The nanobody studied here covers a largely hydrophobic stretch of β-strands, bordered by polar and charged side chains, on the CTCK domain of Cerberus from Xenopus tropicalis. All structures and binding changes are computed predictions, unconfirmed by measurement.

Target: CKTLPFTQNIVHENCDRMVIQNNLCFGKCISLHVPNQQDRRNTCAHCLPSKFTLNHLALNCTGSNNVVKVVMMVEECACEAHKNN

Starting nanobody: QVQLVESGGGLVQAGDSLRVSCAGSGFSFRFLVMGWFRQAPGKEREFVASILPDGSTLYADSVRGRFTISRDNAESMMYLQMNSLKPEDTAVYYCAATRLADFYNTDIFDFAYWGQGTQVTVSS

The predicted pose of the binder on its target:
């Protein structure tokens, strides 16, 4: 489970596209199923951001409205086990 | 699908403190923009406070300095600590959330997920 650099397009209706450099999370995480034991420690891990900051991006839009998009800037990724609904 | 359940409402006296809680489930809680809204009888729902995934907060002027929003991402909980309560704070308090991808700086917060509310009553 690792960070991978990528170029991210930030798009909003009637606004100029903004291009930023970010990281995505990808890679293997462990999935564990113990036979004949349900709902105890069901482990299906996902490769997710473990460390991030928020970037407030002012978009250049037609009209008078200032649009600010809050974007997660990923710094580190880790496997995180979740119980799904 | 994000599910939100409020708790901790009740009847208190003016000047008292009360803490309401919101339990989140279904989606990774730590990535949500979370907030509290309230609605008094016969009035429109109003913004109270919000908290971003990085812990930054925003308060309505009517509650700034008296209320504190916080979150516990490990327990998937959000809290509103209400101090120096006034009869005017009497309302149903709603927990709300939205994904960061859907969040914009608009004059109206457009939250996608809502709890059912918890009643807070402040008597004089």
């Amino acid at each position: 489970c690792k960070t991978l650099p990528f170029t991210q397009n930030i798009v909003h209706e009637n606004c100029d596209r903004m291009v930023i450099q970010n990281n995505l999370c990808f890679g293997k995480c462990i999935s564990l199923h113990v036979p004949n034991q349900q709902d105890r420690r069901n482990t299906c891990a996902h490769c997710l951001p473990s460390k991030f900051t928020l970037n407030h991006l002012a978009l250049n839009c037609t009209g008078s409205n200032n649009v600010v998009k809050v974007v997660m800037m990923v710094e580190e990724c880790a496997c995180e086990a979740h119980k799904n609904n | 699908q994000v599910q939100l359940v409020e708790s901790g409402g009740g009847l208190v006296q003016a000047g008292d403190s009360l803490r309401v809680s919101c339990a989140g489930s279904g989606f990774s809680f730590r990535f949500l923009v979370m907030g509290w809204f309230r609605q008094a009888p016969g009035k429109e729902r109003e913004f109270v406070a919000s908290i971003l995934p990085d812990g930054s907060t925003l308060y309505a002027d009517s509650v700034r300095g008296r209320f504190t929003i916080s979150r516990d991402n490990a327990e998937s909980m959000m809290y509103l600590q209400m101090n120096s309560l006034k009869p005017e704070d009497t309302a149903v308090y709603y927990c709300a959330a939205t994904r960061l991808a859907d969040f914009y700086n608009t004059d109206i917060f457009d939250f996608a997920y809502w709890g059912q509310g918890t009643q807070v009553t402040v008597s004089s």

Numbering is sequential along each chain and follows no antibody scheme. Changes are always to the binder, and each trial is compared with the reference, the best design so far.

## Trial 1: R30A/F31Y

In CDR1, Arg30 forms a salt bridge with the target's Glu80 and a hydrogen bond to its Pro49 backbone, while Phe31 rests on its Leu48, Pro49, Phe52 and Met72. R30A/F31Y is predicted to impair binding severely. No reliable pose emerges; losing the charge or pushing a hydroxyl into a nonpolar patch could be responsible.

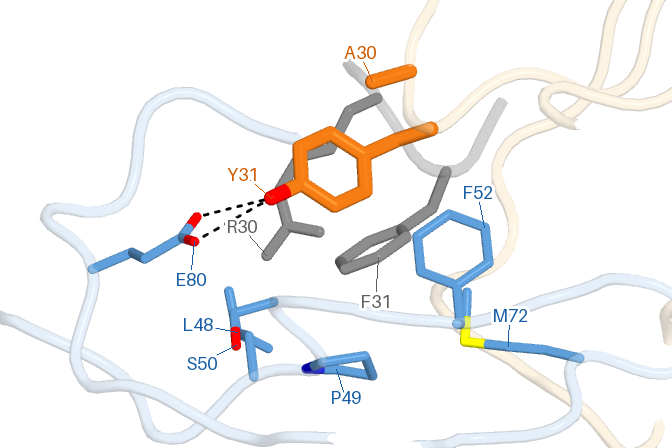
R30A/F31Y near the target's Pro49, Phe52 and Glu80, with old side chains gray, new ones orange and target residues blue. These views use one predicted model apiece and draw its polar contacts as dashes; some don't hold up in repeat predictions, and the text doesn't count them.

## Trial 2: F31L/F103G

Phe31 occupies that same patch, and Phe103 in CDR3 lies against the target's Val70, its backbone bonding to Lys69. The predicted result is a gain, and this becomes the reference. Leu31 keeps all its partners except Leu48, but Gly103 only grazes the target and three backbone hydrogen bonds to Lys69 vanish. These contacts do not explain the gain.

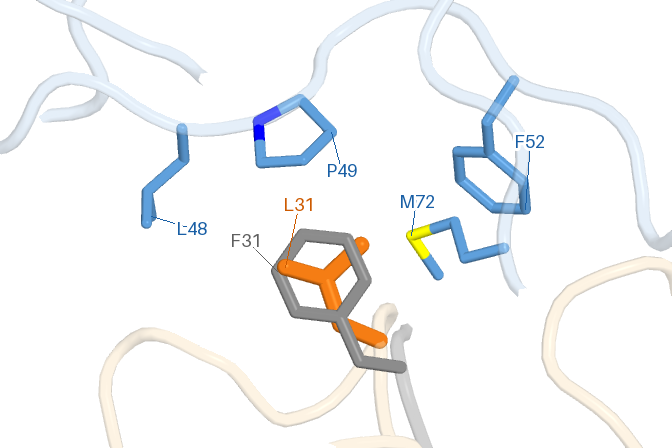
F31L beside the target's Leu48, Pro49, Phe52 and Met72.

## Trial 3: R30K/N105D

Arg30 holds the target's Glu80 and Pro49, whereas Asn105 now just brushes its Val68 and Lys69. With R30K/N105D, the modelled binder underperforms the reference. Lys30 keeps the salt bridge without the hydrogen bond, and Asp105 stays peripheral. A single amine may serve two partners less reliably than arginine's broad guanidinium group.

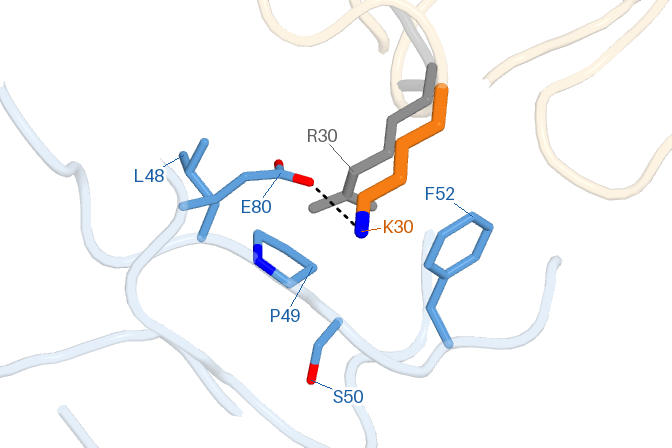
R30K near the target's Pro49 and Glu80.

## Trial 4: L58K/A101G/T106V

Leu58 and Ala101 have no lasting target contact, and Thr106 skims the target's Val68. The prediction is an improvement, and all three changes carry forward. Val106 packs against Val68 and pairs with its backbone, Gly101 grazes the target's Gln8, and Lys58 stays clear. Swapping threonine's hydroxyl for a methyl plausibly suits a nonpolar neighbor, though that change is not isolated.

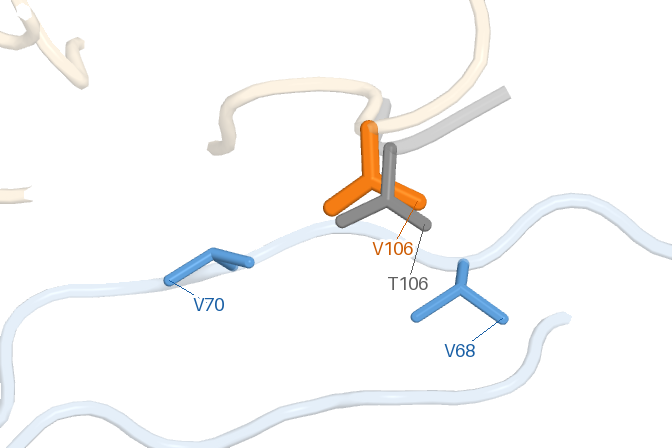
T106V beside the target's Val68 and Val70.

## Trial 5: P53R/L100G/N105R

Pro53 in CDR2 sits on the target's Phe52 and Met72, Leu100 covers its Val70 and Met72, and Asn105 makes only glancing contact. Computed binding shows a large loss. The model finds no dependable pose, perhaps because the changes strip nonpolar packing and bring charge to a hydrophobic surface.

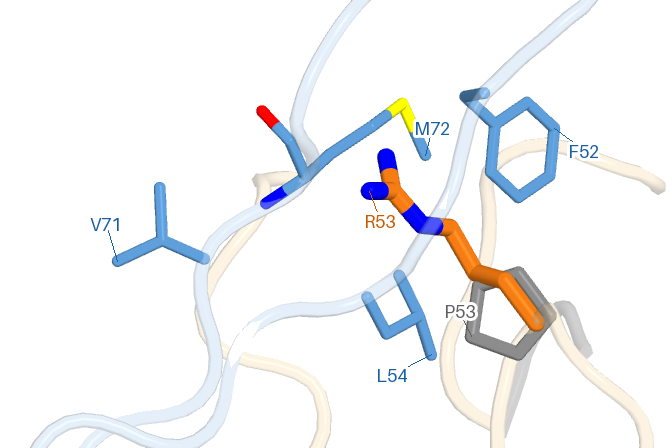
P53R laid onto the earlier design's pose, near the target's Phe52 and Met72.

## Trial 6: P53R/N105L

Pro53, on the target's Phe52 and Met72, and the marginal Asn105 change again, with Leu100 retained. This variant is expected to fall far below the reference. The pose is again uncertain, so keeping Leu100 is not enough. The shared arginine at 53 is a suspect, but position 105 also changes both times.

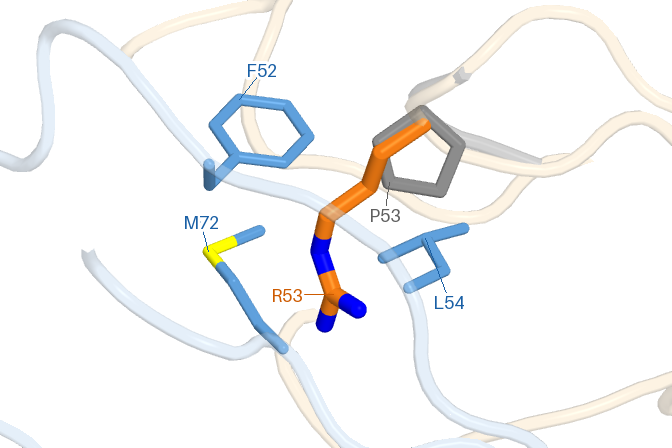
P53R overlaid on the earlier design's pose, beside the target's Phe52, Leu54 and Met72.

## Trial 7: D107N/F109P

Asp107 lightly touches the target's Asn66, and Phe109 has no stable contact. D107N/F109P is a predicted improvement and becomes the reference. Neither new residue engages firmly, but Tyr104 and Val106 now pack on the target's Val70, with Val106 easing off Val68. The effect may be indirect, through the shape of CDR3.

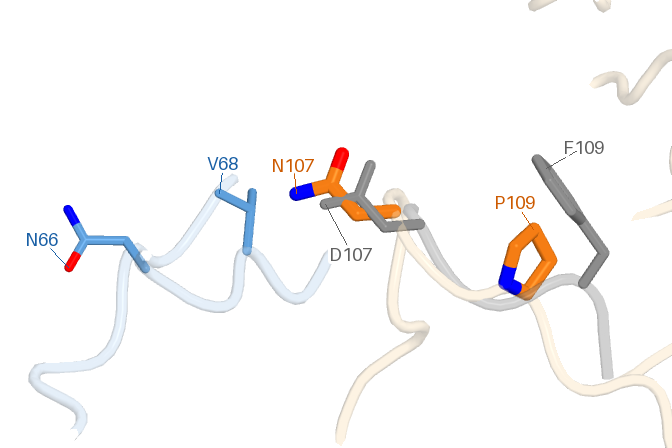
D107N/F109P with the target's Asn66 and Val68.

## Trial 8: G26N/S28A/I108N/F111M

Gly26 and Ser28 graze the target's His82, Gly26 also its Asn84, while Ile108 and Phe111 make no steady contact. The computed result is a gain, and all four changes are kept. Ala28 packs on the target's Leu48, Phe27 settles against His82, and Val106 regains Val68. The other new residues stay off the target, so better CDR1 packing is a plausible contributor.

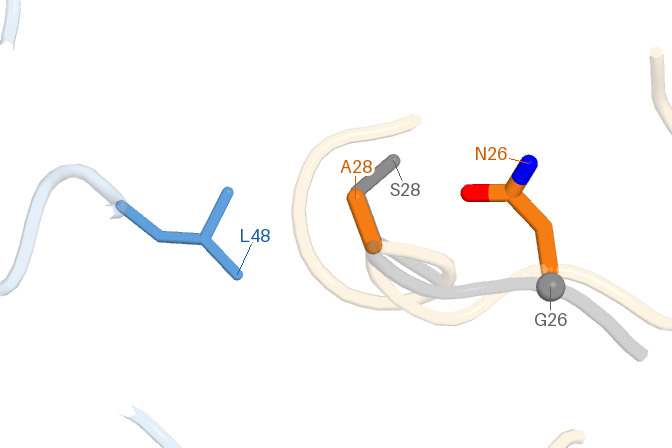
S28A/G26N with the target's Leu48.

## Trial 9: N105D/D110E

Asn105 skirts the target's His12 and residues 67 to 69, and Asp110 has no lasting contact. The variant is predicted to match the reference, which stays. Both new residues remain uninvolved, and Asp105 forms no salt bridge with the target's Lys69. This tolerance points toward R30K as the cost in trial 3.

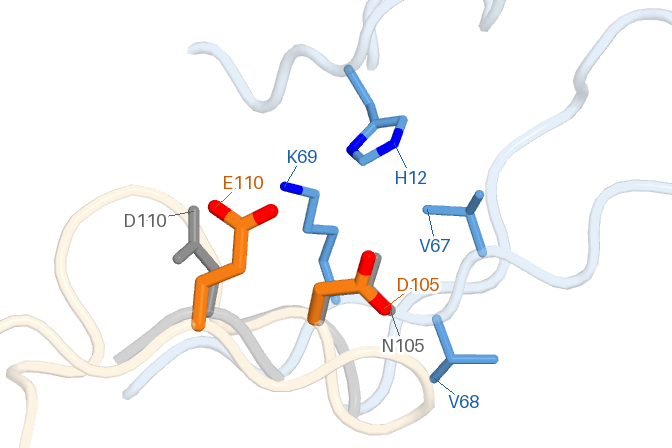
N105D/D110E with the target's His12, Val67, Val68 and Lys69.

## Trial 10: L31F/G101A/N107D/N108I

In the current reference, Leu31 touches the target's Leu48, Pro49, Phe52 and Met72, Gly101 hydrogen-bonds to its Gln8, and Asn107 to its Asn66 backbone; Asn108 is free. Restoring the four starting residues impairs predicted binding. Phe31 and Ala101 preserve their contacts, but Asp107 lets go, Val106 loses its backbone pairing, and CDR3 packing on Val70 thins. Aspartate lacks asparagine's side-chain hydrogen-bond donor, which may loosen the loop.

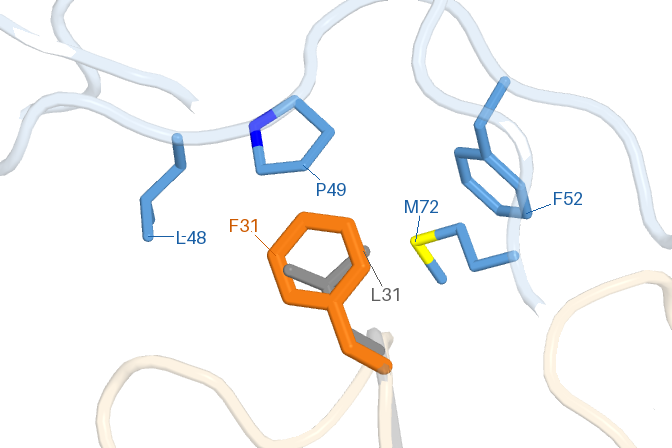
L31F against the target's Leu48, Pro49, Phe52 and Met72.

## Trial 11: R30K/L52W/Y104F/N105R

Arg30 grips the target's Glu80 and Pro49, and the binder's Leu52 touches the target's Leu54 and Val70. Tyr104 packs and pairs backbones with Val70, while Asn105 is marginal. The predicted loss is large. Lys30 keeps both bonds this time, and Trp52 keeps its partners, but Phe104 drifts, Arg105 adds little and Asn107 releases Asn66. Added bulk may displace CDR3.

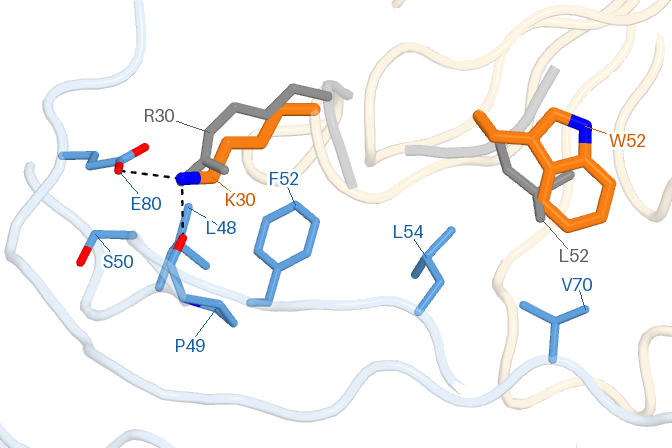
R30K/L52W near the target's Pro49, Leu54, Val70 and Glu80.

## Trial 12: R30V/N105A/V106Y

Arg30 bonds to the target's Glu80 and Pro49, Asn105 hardly engages, and Val106 contacts its Val68 and Val70. With these changes, the modelled binder is far weaker. Val30 trades both polar bonds for packing on the target's Phe52 and His82, and Tyr106 keeps only the backbone bond at Val68 while still covering Val70. Phe27 and Leu31 leave Leu48, suggesting a shifted pose that new contacts at the target's C-terminus cannot offset.

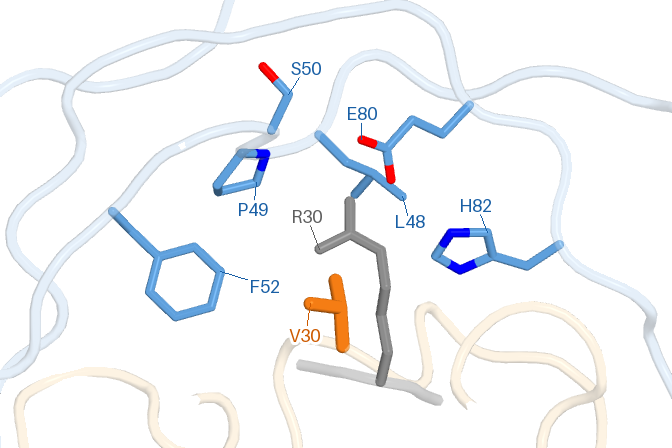
R30V near the target's Phe52, Glu80 and His82.

## Trial 13: L100I/Y104F

Leu100 covers the target's Val70 and Met72, and Tyr104 packs and pairs with Val70. The prediction is a wash, so the reference stands. Ile100 adds the target's Val71, and Phe104 preserves both interactions. The tyrosine hydroxyl seems dispensable, making Y104F alone an unlikely cause of the loss in trial 11.

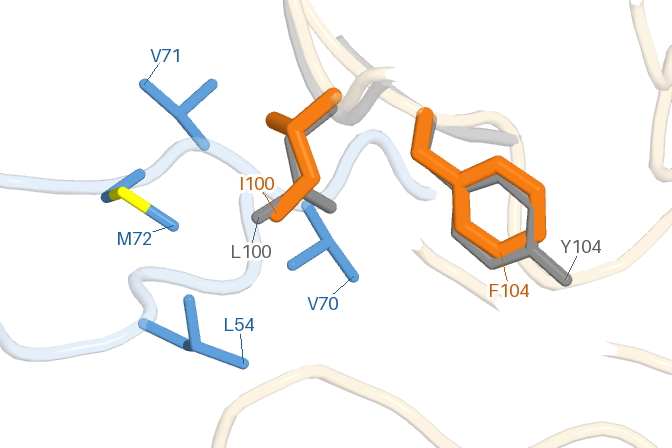
L100I/Y104F beside the target's Val70, Val71 and Met72.

## Trial 14: F27Y/D54N

Phe27 lies on the target's His46, Leu48 and His82, with a backbone hydrogen bond to His82. The binder's Asp54 touches the target's Leu54. Computed binding is on a par with the reference, which is retained. Tyr27 keeps the packing without the hydrogen bond, and Asn54 still meets Leu54, so shape probably matters more than charge at 54.

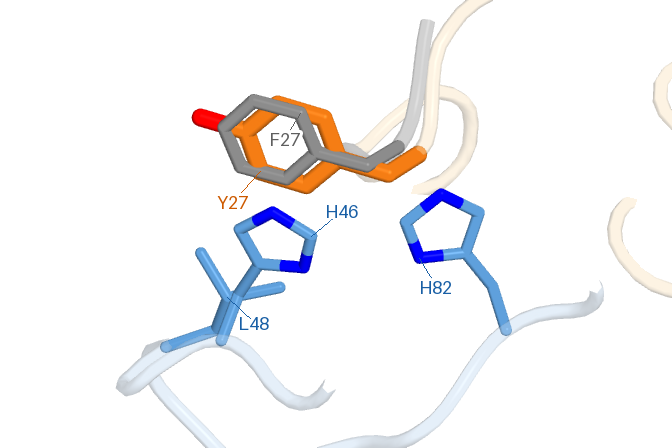
F27Y beside the target's His46, Leu48 and His82.

## Trial 15: P53V/N105F

Pro53 rests on the target's Phe52 and Met72, and Asn105 sits at the rim. The variant is expected to bind far less well. Val53 adds the target's Leu54 and Phe105 packs on its His12, Val67 and Lys69, yet Leu31 loses Met72 and Asn107 loses Asn66. The new packing may come at the expense of the overall fit.

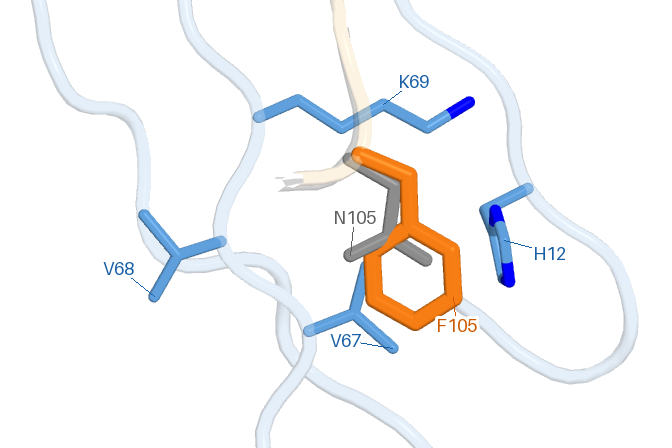
N105F near the target's His12, Val67 and Lys69.

## Trial 16: F27M/G103D/Y104W

Phe27 spans the target's His46, Leu48 and His82, Gly103 skims its residues 69 to 71, and Tyr104 pairs with Val70. The model predicts a severe impairment. Met27 and Leu31 both miss Leu48, Trp104 loses the backbone pairing, and Gly101 releases the target's Gln8. Larger residues at 103 and 104 may keep CDR3 from lying close.

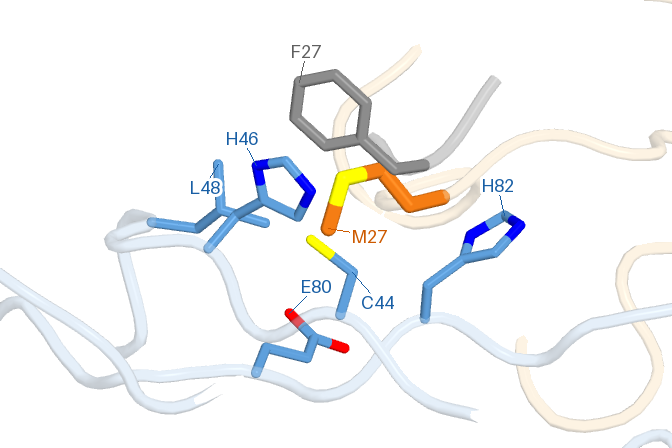
F27M near the target's His46, Leu48 and His82.

## Trial 17: F27W/Y104F

Phe27 contacts the target's His46, Leu48 and His82, and Tyr104 its Val70. The predicted result is parity, leaving the reference unchanged. Trp27 keeps all of Phe27's contacts, and Phe104 holds the backbone pairing despite reduced packing. Position 27 appears to accept aromatic rings of different sizes.

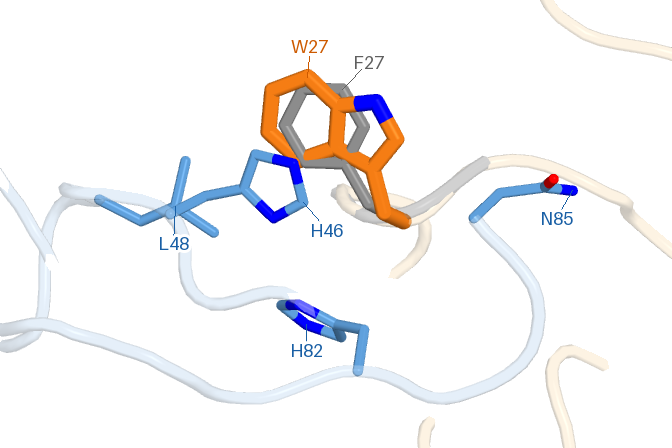
F27W beside the target's His46, Leu48 and His82.

## Trial 18: P53T/G103S

Pro53 touches the target's Phe52 and Met72, while Gly103 passes lightly over its residues 69 to 71. The modelled binder badly underperforms the reference. Thr53 keeps both partners, but Ser103 pulls away. CDR3 loses two hydrogen bonds to the target's Gln8 and its Val70 pairing, gaining only a bond from Asp102 to Lys69. The loops may depend on proline's rigidity, glycine's flexibility, or both.

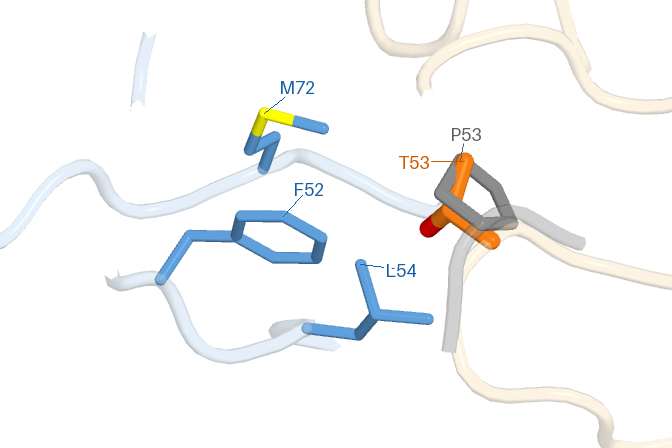
P53T near the target's Phe52, Leu54 and Met72.

## Trial 19: P53T/D54E/D102W

Pro53 meets the target's Phe52 and Met72, Asp54 its Leu54, and Asp102 hydrogen-bonds to its Gln8. The prediction is a large impairment. Glu54 keeps its contact, but Thr53 loses Met72 and Trp102 forms no bond to Gln8. Either loss could contribute.

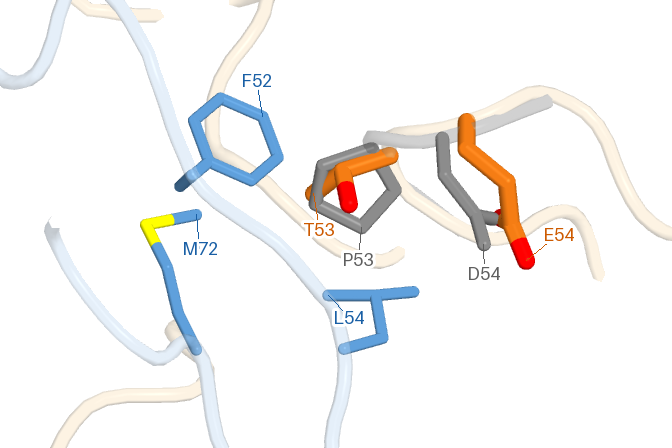
P53T/D54E beside the target's Phe52, Leu54 and Met72.

## What the predictions favor

The best design is that of trial 8, which also carries the changes from trials 2, 4 and 7. It is predicted to bind far better than the starting nanobody, with a confidently modelled interface.

Final nanobody: QVQLVESGGGLVQAGDSLRVSCAGSNFAFRLLVMGWFRQAPGKEREFVASILPDGSTKYADSVRGRFTISRDNAESMMYLQMNSLKPEDTAVYYCAATRLGDGYNVNNPDMAYWGQGTQVTVSS

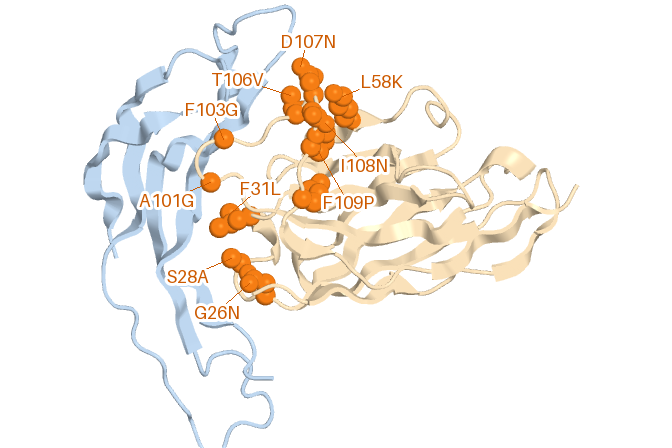
The final complex, with the target pale blue, the binder pale orange and side chains that differ from the start as orange spheres.

The predictions favor modestly sized nonpolar residues over the target's Leu48, Pro49, Phe52, Leu54, Val70 and Met72: alanine at binder position 28, leucine at 31 and 52, proline at 53, and leucine or isoleucine at 100. An aromatic ring at 27 covers the target's His46 and His82, and arginine at 30 ties its Glu80 and Pro49 together.

CDR3 fares best lying close to the target's backbone, with tyrosine or phenylalanine at 104 pairing with Val70, valine at 106 with Val68, and asparagine at 107 bonding to Asn66. Glycine is favored at 101 and 103, with Gly101 and Asp102 holding the target's Gln8.

The changes to avoid are replacing Arg30 or Pro53, adding a side chain at 103, and placing bulky residues at 105. Each appears only in variants predicted to bind worse, though always alongside other changes, so the individual costs remain inferences.